The target is a thioredoxin-like domain-containing protein from Alphaproteobacteria.

Target sequence: MSNFGWISFVILALTFSSAQAASADTKLLLVEDEICPWCERWEDEIGGAYSKTEEGRKAPLMRMDIDDPLPKGVSLKSKARFTPTFILLIDGAEVQRIEGYPGEDFFYPALNQMLQSAQ

Starting binder sequence: DEEKKYIDIISEAFKEIAERFKGNPEVAAVLNVGEVMYALLKLLKNNPDIDEEEMKKKVKKIFKKYGDSKYDELIDEAAEELADILIELLQ

Modelled complex:
């Protein structure tokens, strides 16, 4: 009777459990312009209190001028063509945007919908 | 200065529409309101003596251009209401 030899290769599966990534970096990018009447209205109605809202704590504000290069680490699906434009960024990448500011009664519902969709 | 007047009128009209459609969020979802607001500003600046019939015609055209065609009836209704508000505020 012949002996069967077989070689067991123990493959050490290096499961790199990436440490749970730090919580995603969420920002709201406001694309504005020096002369932008509805940007001014957003500032008057929302801007001063935004950082104190639940939405503002979840997505702290970043600002850029529409004519400036993108901030470092930011990627958009397309160039903003309109001011104001509010772009939800997760780890610097655009997930959704709000184009325009027709008033407070539209802004927060739209932002909350974007935040819920990004979860 | 005249431009600021029109900006204020357009913003006030959208506040009034928001109140009338308060329980119906689709108006904001079915229009690119940023594009609409700047098109309305251009309309008012270029047509200071616009009458009610022409206002409705032009506002409907703007809303249709920047609206979701699946909601044409809602868009038309909102456009007519906005046109009426704009005429009232311009007086």
């Amino acid at each position: 009777m012949s002996n069967f030899g077989w070689i067991s290769f123990v493959i050490l599966a290096l499961t790199f459990s990436s440490a749970q990534a730090a919580s995603a970096d969420t920002k709201l990018l406001l694309v504005e312009d020096e002369i932008c009447p509805w940007c001014e209205r957003w500032e008057d109605e929302i801007g001063g209190a935004y950082s104190k809202t639940e939405e503002g704590r979840k997505a702290p504000l970043m600002r850029m001028d529409i004519d400036d290069p993108l901030p470092k680490g930011v990627s958009l699906k397309s160039k903003a063509r309109f001011t104001p434009t509010f772009i939800l960024l997760i780890d610097g990448a655009e997930v959704q945007r709000i184009e325009g500011y027709p008033g407070e009664d539209f802004f927060y519902p739209a932002l909350n919908q974007m935040l819920q969709s990004a979860q | 200065d005249e431009e600021k007047k029109y900006i204020d009128i357009i913003s006030e009209a959208f506040k009034e529409i928001a109140e009338r459609f308060k329980g119906n969020p689709e108006v904001a979802a079915v229009l690119n309101v940023g594009e609409v607001m700047y098109a309305l500003l251009k309309l008012l600046k270029n047509n200071p003596d616009i009458d009610e019939e022409e206002m409705k015609k032009k506002v409907k055209k703007i809303f249709k251009k920047y609206g979701d065609s699946k909601y044409d009836e809602l868009i038309d209704e909102a456009a007519e209401e906005l046109a009426d508000i704009l005429i009232e505020l311009l007086q």

All structures and binding effects here are a prediction model's guesses, presumably sensible ones, and none has been measured.

## Positions 29 and 33

What happens when the binder takes Ala29→Val + Val33→Trp, in helices 2 and 3? Computed binding goes up sharply, and this variant becomes the parent sequence. Ala29 had no steady contact, whereas Val29 rests against the target's Ala110 and Gln113. Trp33 keeps valine's contact with target Pro102, adds Gly100 and Phe106, and forms a backbone-to-backbone hydrogen bond with Glu99. Burying more surface probably helps, though neither mutation can be credited alone.

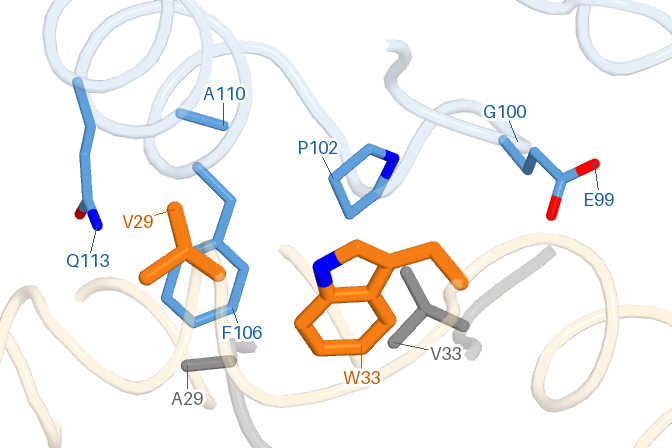
Ala29→Val + Val33→Trp, with old side chains gray, new ones orange, and target residues, including Pro102, Phe106 and Ala110, blue. Only one of the repeated predictions is pictured each time, with dashes for its possible hydrogen bonds; some don't hold up in repeat predictions, and the text doesn't count them.

## Positions 29 and 32

How does Val29→Asn + Asn32→Asp fare? It is inferior by the score. Asn29 loses target Ala110 and only grazes Gln113. In the binder's loop, Asn32 hydrogen-bonded to target Glu99, whereas Asp32 sets one negative charge beside another. Lost packing and repulsion could both contribute.

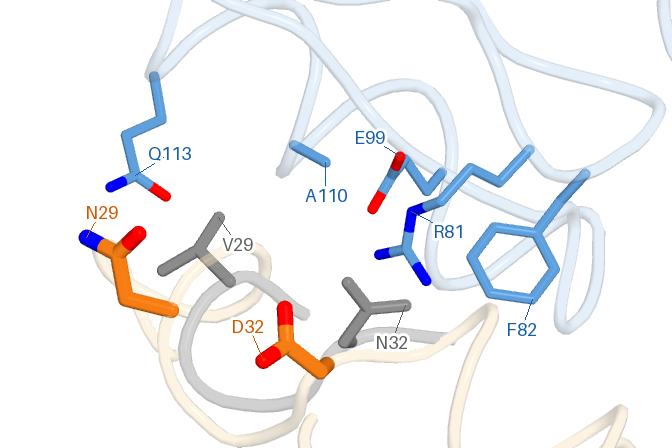
Val29→Asn + Asn32→Asp, with target Glu99, Ala110 and Gln113.

## Tryptophan at 37

What does Met37→Trp do in helix 3? It is predicted to be severely damaging. Methionine nestles against the target's Trp38, Gly100 and Tyr101, but the variant cannot be placed on the target with confidence. The rigid double ring may be too bulky here.

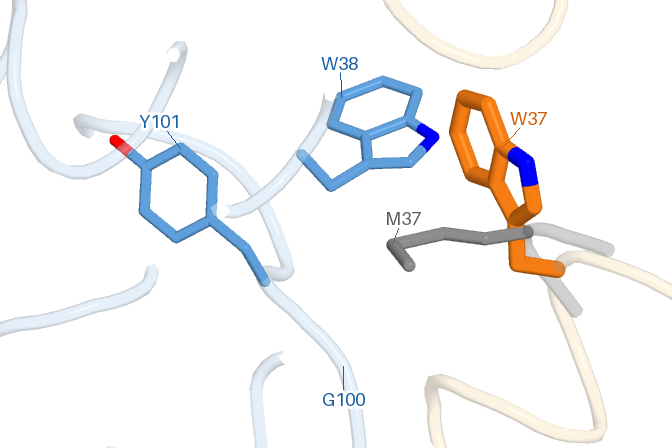
Met37→Trp, with target Trp38, Gly100 and Tyr101.

## Tryptophan at 32

And the same side chain in the loop, Asn32→Trp? Computed binding goes down steeply. The hydrogen bond to target Glu99 disappears, and tryptophan finds no lasting contact to replace it.

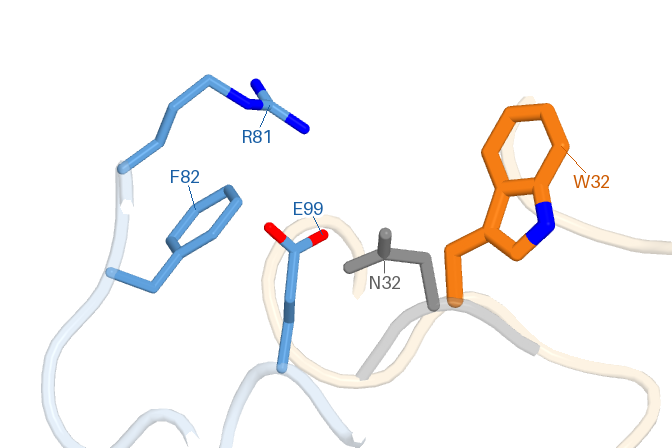
Asn32→Trp, with target Arg81, Phe82 and Glu99.

## Positions 32 and 33

What should we expect from Asn32→Glu + Trp33→Val? The variant is far inferior by the score. No reliable bound arrangement emerges, so we can only reason from the parent sequence: glutamate might repel target Glu99, while valine removes the ring that covered target Gly100 and Phe106.

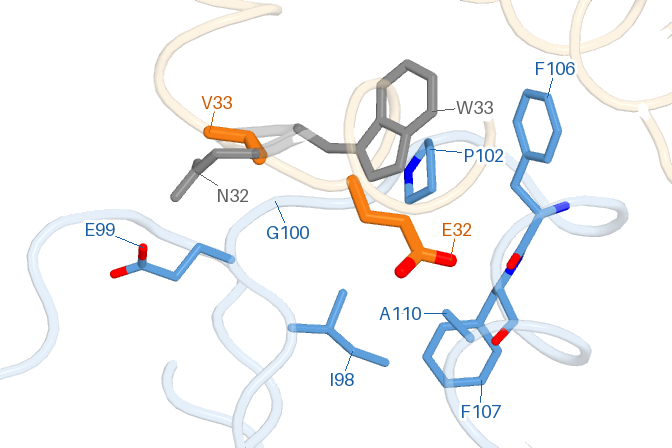
Asn32→Glu + Trp33→Val laid onto the parent's pose, with target Glu99, Gly100, Pro102 and Phe106.

## Histidine at 32

Where does Asn32→His leave us? Computed binding goes down. Histidine still hydrogen-bonds to target Glu99 and also leans on Phe82, but binder Tyr38 loses Phe82 and binder Phe14 loses target Pro102. The larger ring perhaps keeps the bond at the expense of packing elsewhere.

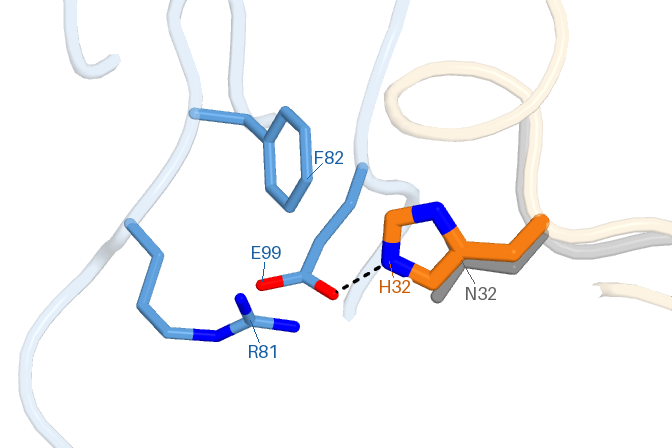
Asn32→His, with target Arg81, Phe82 and Glu99.

## Glutamine at 35

What follows from Glu35→Gln in helix 3? This mutation is predicted to be damaging. Glutamate forms a salt bridge with target Arg81 and lies against Phe82. Glutamine, similar in shape but neutral, keeps only the Phe82 contact, suggesting that the charge matters.

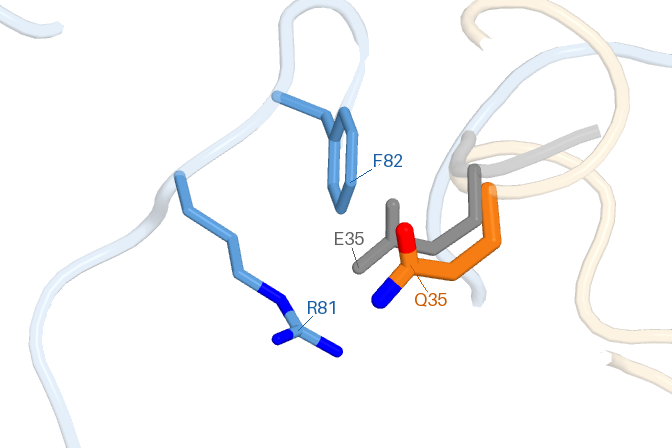
Glu35→Gln, with target Arg81 and Phe82.

## Methionine at 35

How about Glu35→Met? Computed binding goes down a long way. Contact with target Phe82 survives, but the bridge to Arg81 does not. A nonpolar side chain is presumably an even poorer neighbor for arginine than glutamine is.

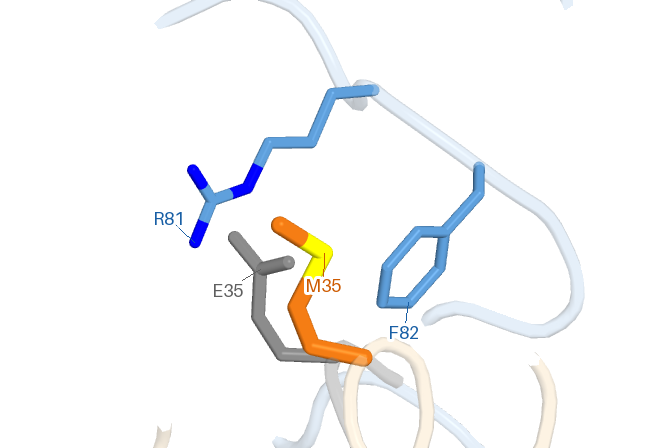
Glu35→Met, with target Arg81 and Phe82.

## Positions 17 and 27

What comes of Ile17→Phe + Val27→Ile, in helices 1 and 2? The pair is predicted to be highly damaging. Both positions touch target Phe106 before and after, so the contacts do not explain the result. Crowding is possible, since both side chains grow.

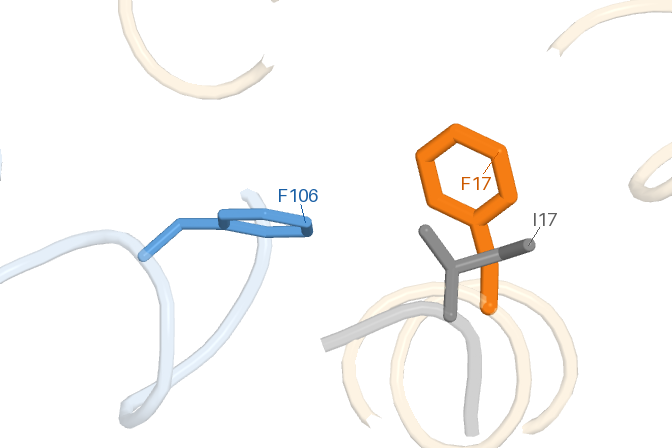
Ile17→Phe, with target Phe106.

## Positions 35 and 37

Which way does Glu35→Val + Met37→Ile move things? Computed binding goes down markedly. Val35 retains target Phe82 but cannot pair with Arg81. Ile37 holds on to target Trp38 while giving up Gly100 and Tyr101, perhaps because it lacks methionine's reach. Either loss could matter.

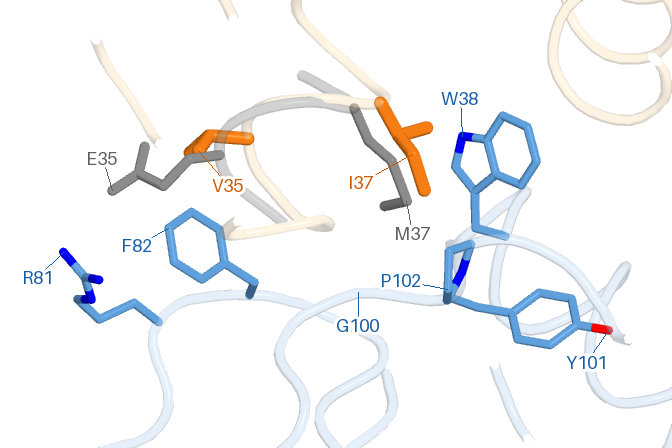
Glu35→Val + Met37→Ile, with target Trp38, Arg81, Phe82 and Tyr101.

## Positions 28 and 38

What is the effect of Ala28→Asp + Tyr38→Asn, in helices 2 and 3? By the score, this variant is greatly inferior. Ala28 sat against target Phe106, whereas Asp28 merely brushes Phe106 and Pro109, a nonpolar patch likely to disfavor charge. The binder's Tyr38 lay against target Trp38 and Phe82 and hydrogen-bonded to the backbone of Thr83. Asn38 trades all that for a hydrogen bond to target Trp38. The two effects cannot be separated.

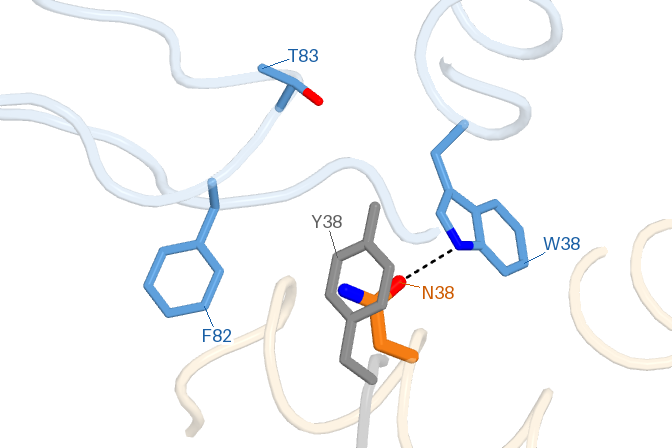
Tyr38→Asn, with target Trp38, Phe82 and Thr83.

## Leucine at 35

What about Glu35→Leu? It is predicted to be strongly damaging. Like methionine, leucine touches target Phe82 but forfeits the salt bridge to Arg81. Hydrophobic contact apparently cannot substitute for the charge pair.

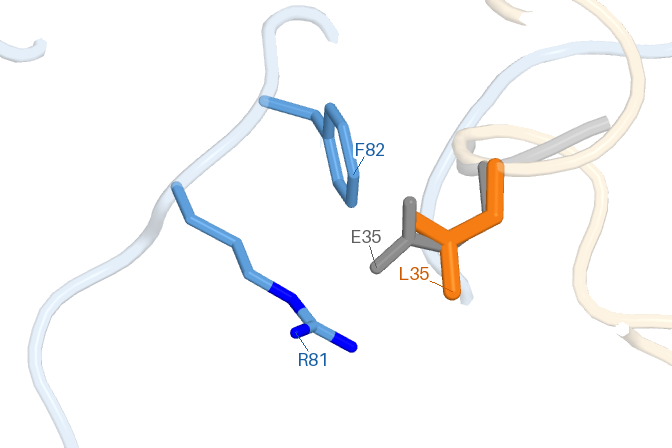
Glu35→Leu, with target Arg81 and Phe82.

## Positions 17 and 37

How does Ile17→Leu + Met37→Asn compare? It is predicted to be advantageous, and both mutations enter the parent sequence. Leu17 meets target Phe106, as isoleucine did. Asn37 stays against target Trp38 and exchanges methionine's packing on Gly100 and Tyr101 for a hydrogen bond to the Tyr101 backbone. Satisfying that polar group is a plausible source of the gain, though Leu17 may contribute.

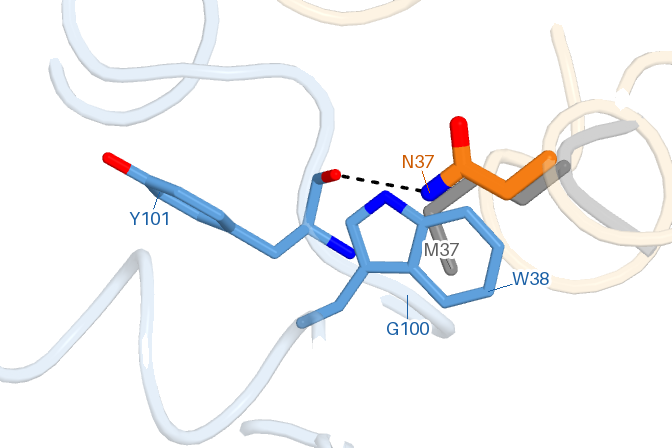
Met37→Asn, with target Trp38, Gly100 and Tyr101.

## Aspartate at 38

What does Tyr38→Asp bring? Computed binding goes up, making this variant the parent sequence. By now the tyrosine only skims target Trp38, and aspartate only skims target Phe82. Meanwhile, binder Ile10 gains contact with target Trp38 as binder Leu41 loses it. These small shifts offer no clear explanation.

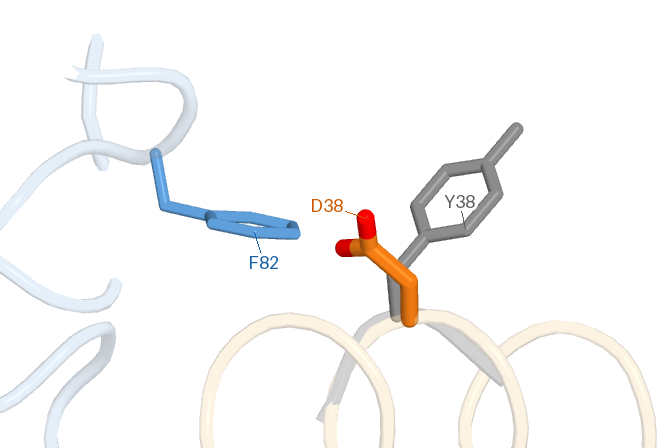
Tyr38→Asp, with target Phe82.

## Glutamine at 37

What if Asn37→Gln lengthens the amide side chain? The mutation is predicted to be tolerated, with computed binding about level, and the parent sequence keeps Asn37. Glutamine preserves both the target Trp38 contact and the bond to the Tyr101 backbone, adding some packing against Tyr101. Either amide seems able to do the job.

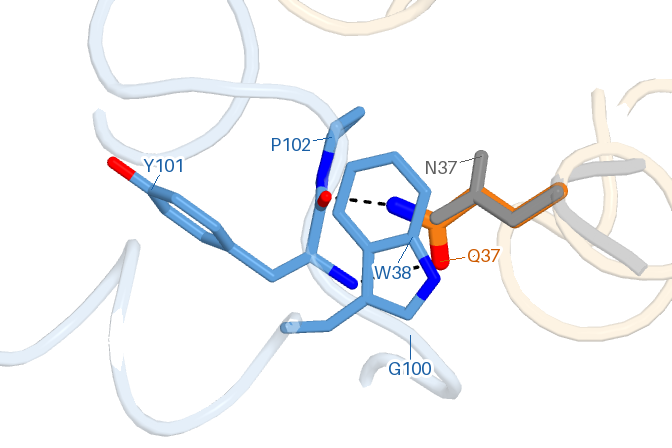
Asn37→Gln, with target Trp38, Gly100, Tyr101 and Pro102.

## Positions 18 and 35

Where does Ala18→Leu + Glu35→Phe land? It is far inferior by the score. In helix 1, Leu18 touches target Asp105 and Phe106 as alanine did, but binder Phe14, Leu17 and Ala28 lose contacts, possibly displaced by the added bulk. Phe35 lies against target Arg81 and Phe82 without the salt bridge, a loss that might suffice by itself.

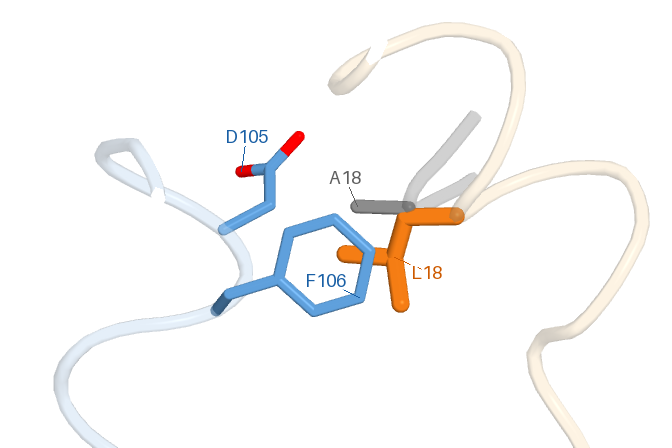
Ala18→Leu, with target Asp105 and Phe106.

## What the target wants

The best design by the score carries Ile17→Leu + Ala29→Val + Val33→Trp + Met37→Asn + Tyr38→Asp, and its computed binding is far above that of the start.

Final binder sequence: DEEKKYIDIISEAFKELAERFKGNPEVAVVLNWGEVNDALLKLLKNNPDIDEEEMKKKVKKIFKKYGDSKYDELIDEAAEELADILIELLQ

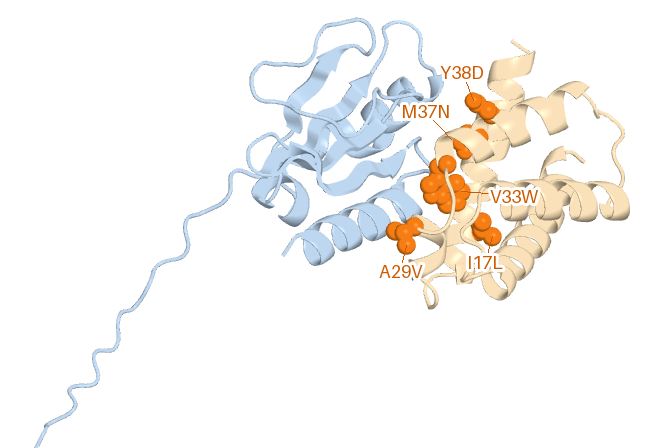
The whole final complex, with the target pale blue, the binder pale orange, and side chains that differ from the start as orange spheres.

The predictions favor close nonpolar packing over the target's Pro102, Phe106 and Ala110. Binder Trp33 and Val29, favored as a pair, supply it along with Phe14, Leu17, Ala18, Val27 and Ala28. Helix 1 also meets target Trp38 through Ile7 and Ile10, and target Arg41 through Asp8 and Ser11, although those positions are not varied here.

On the polar side, the predictions favor a negative charge at binder position 35 for target Arg81, a small neutral hydrogen-bonding side chain at 32 for target Glu99, and an amide at 37 for the backbone of target Tyr101. The backbones of binder Trp33 and Gly34 also bond to that of Glu99. With Leu17 and Asn37 in place, binder position 38 does better as aspartate than as tyrosine.

They disfavor uncharged and especially hydrophobic residues at 35, rings at 32, and tryptophan at 37. On the less certain evidence of paired mutations, they also disfavor acids at 28 or 32 and extra bulk at 17, 18 and 27, around the target's Phe106.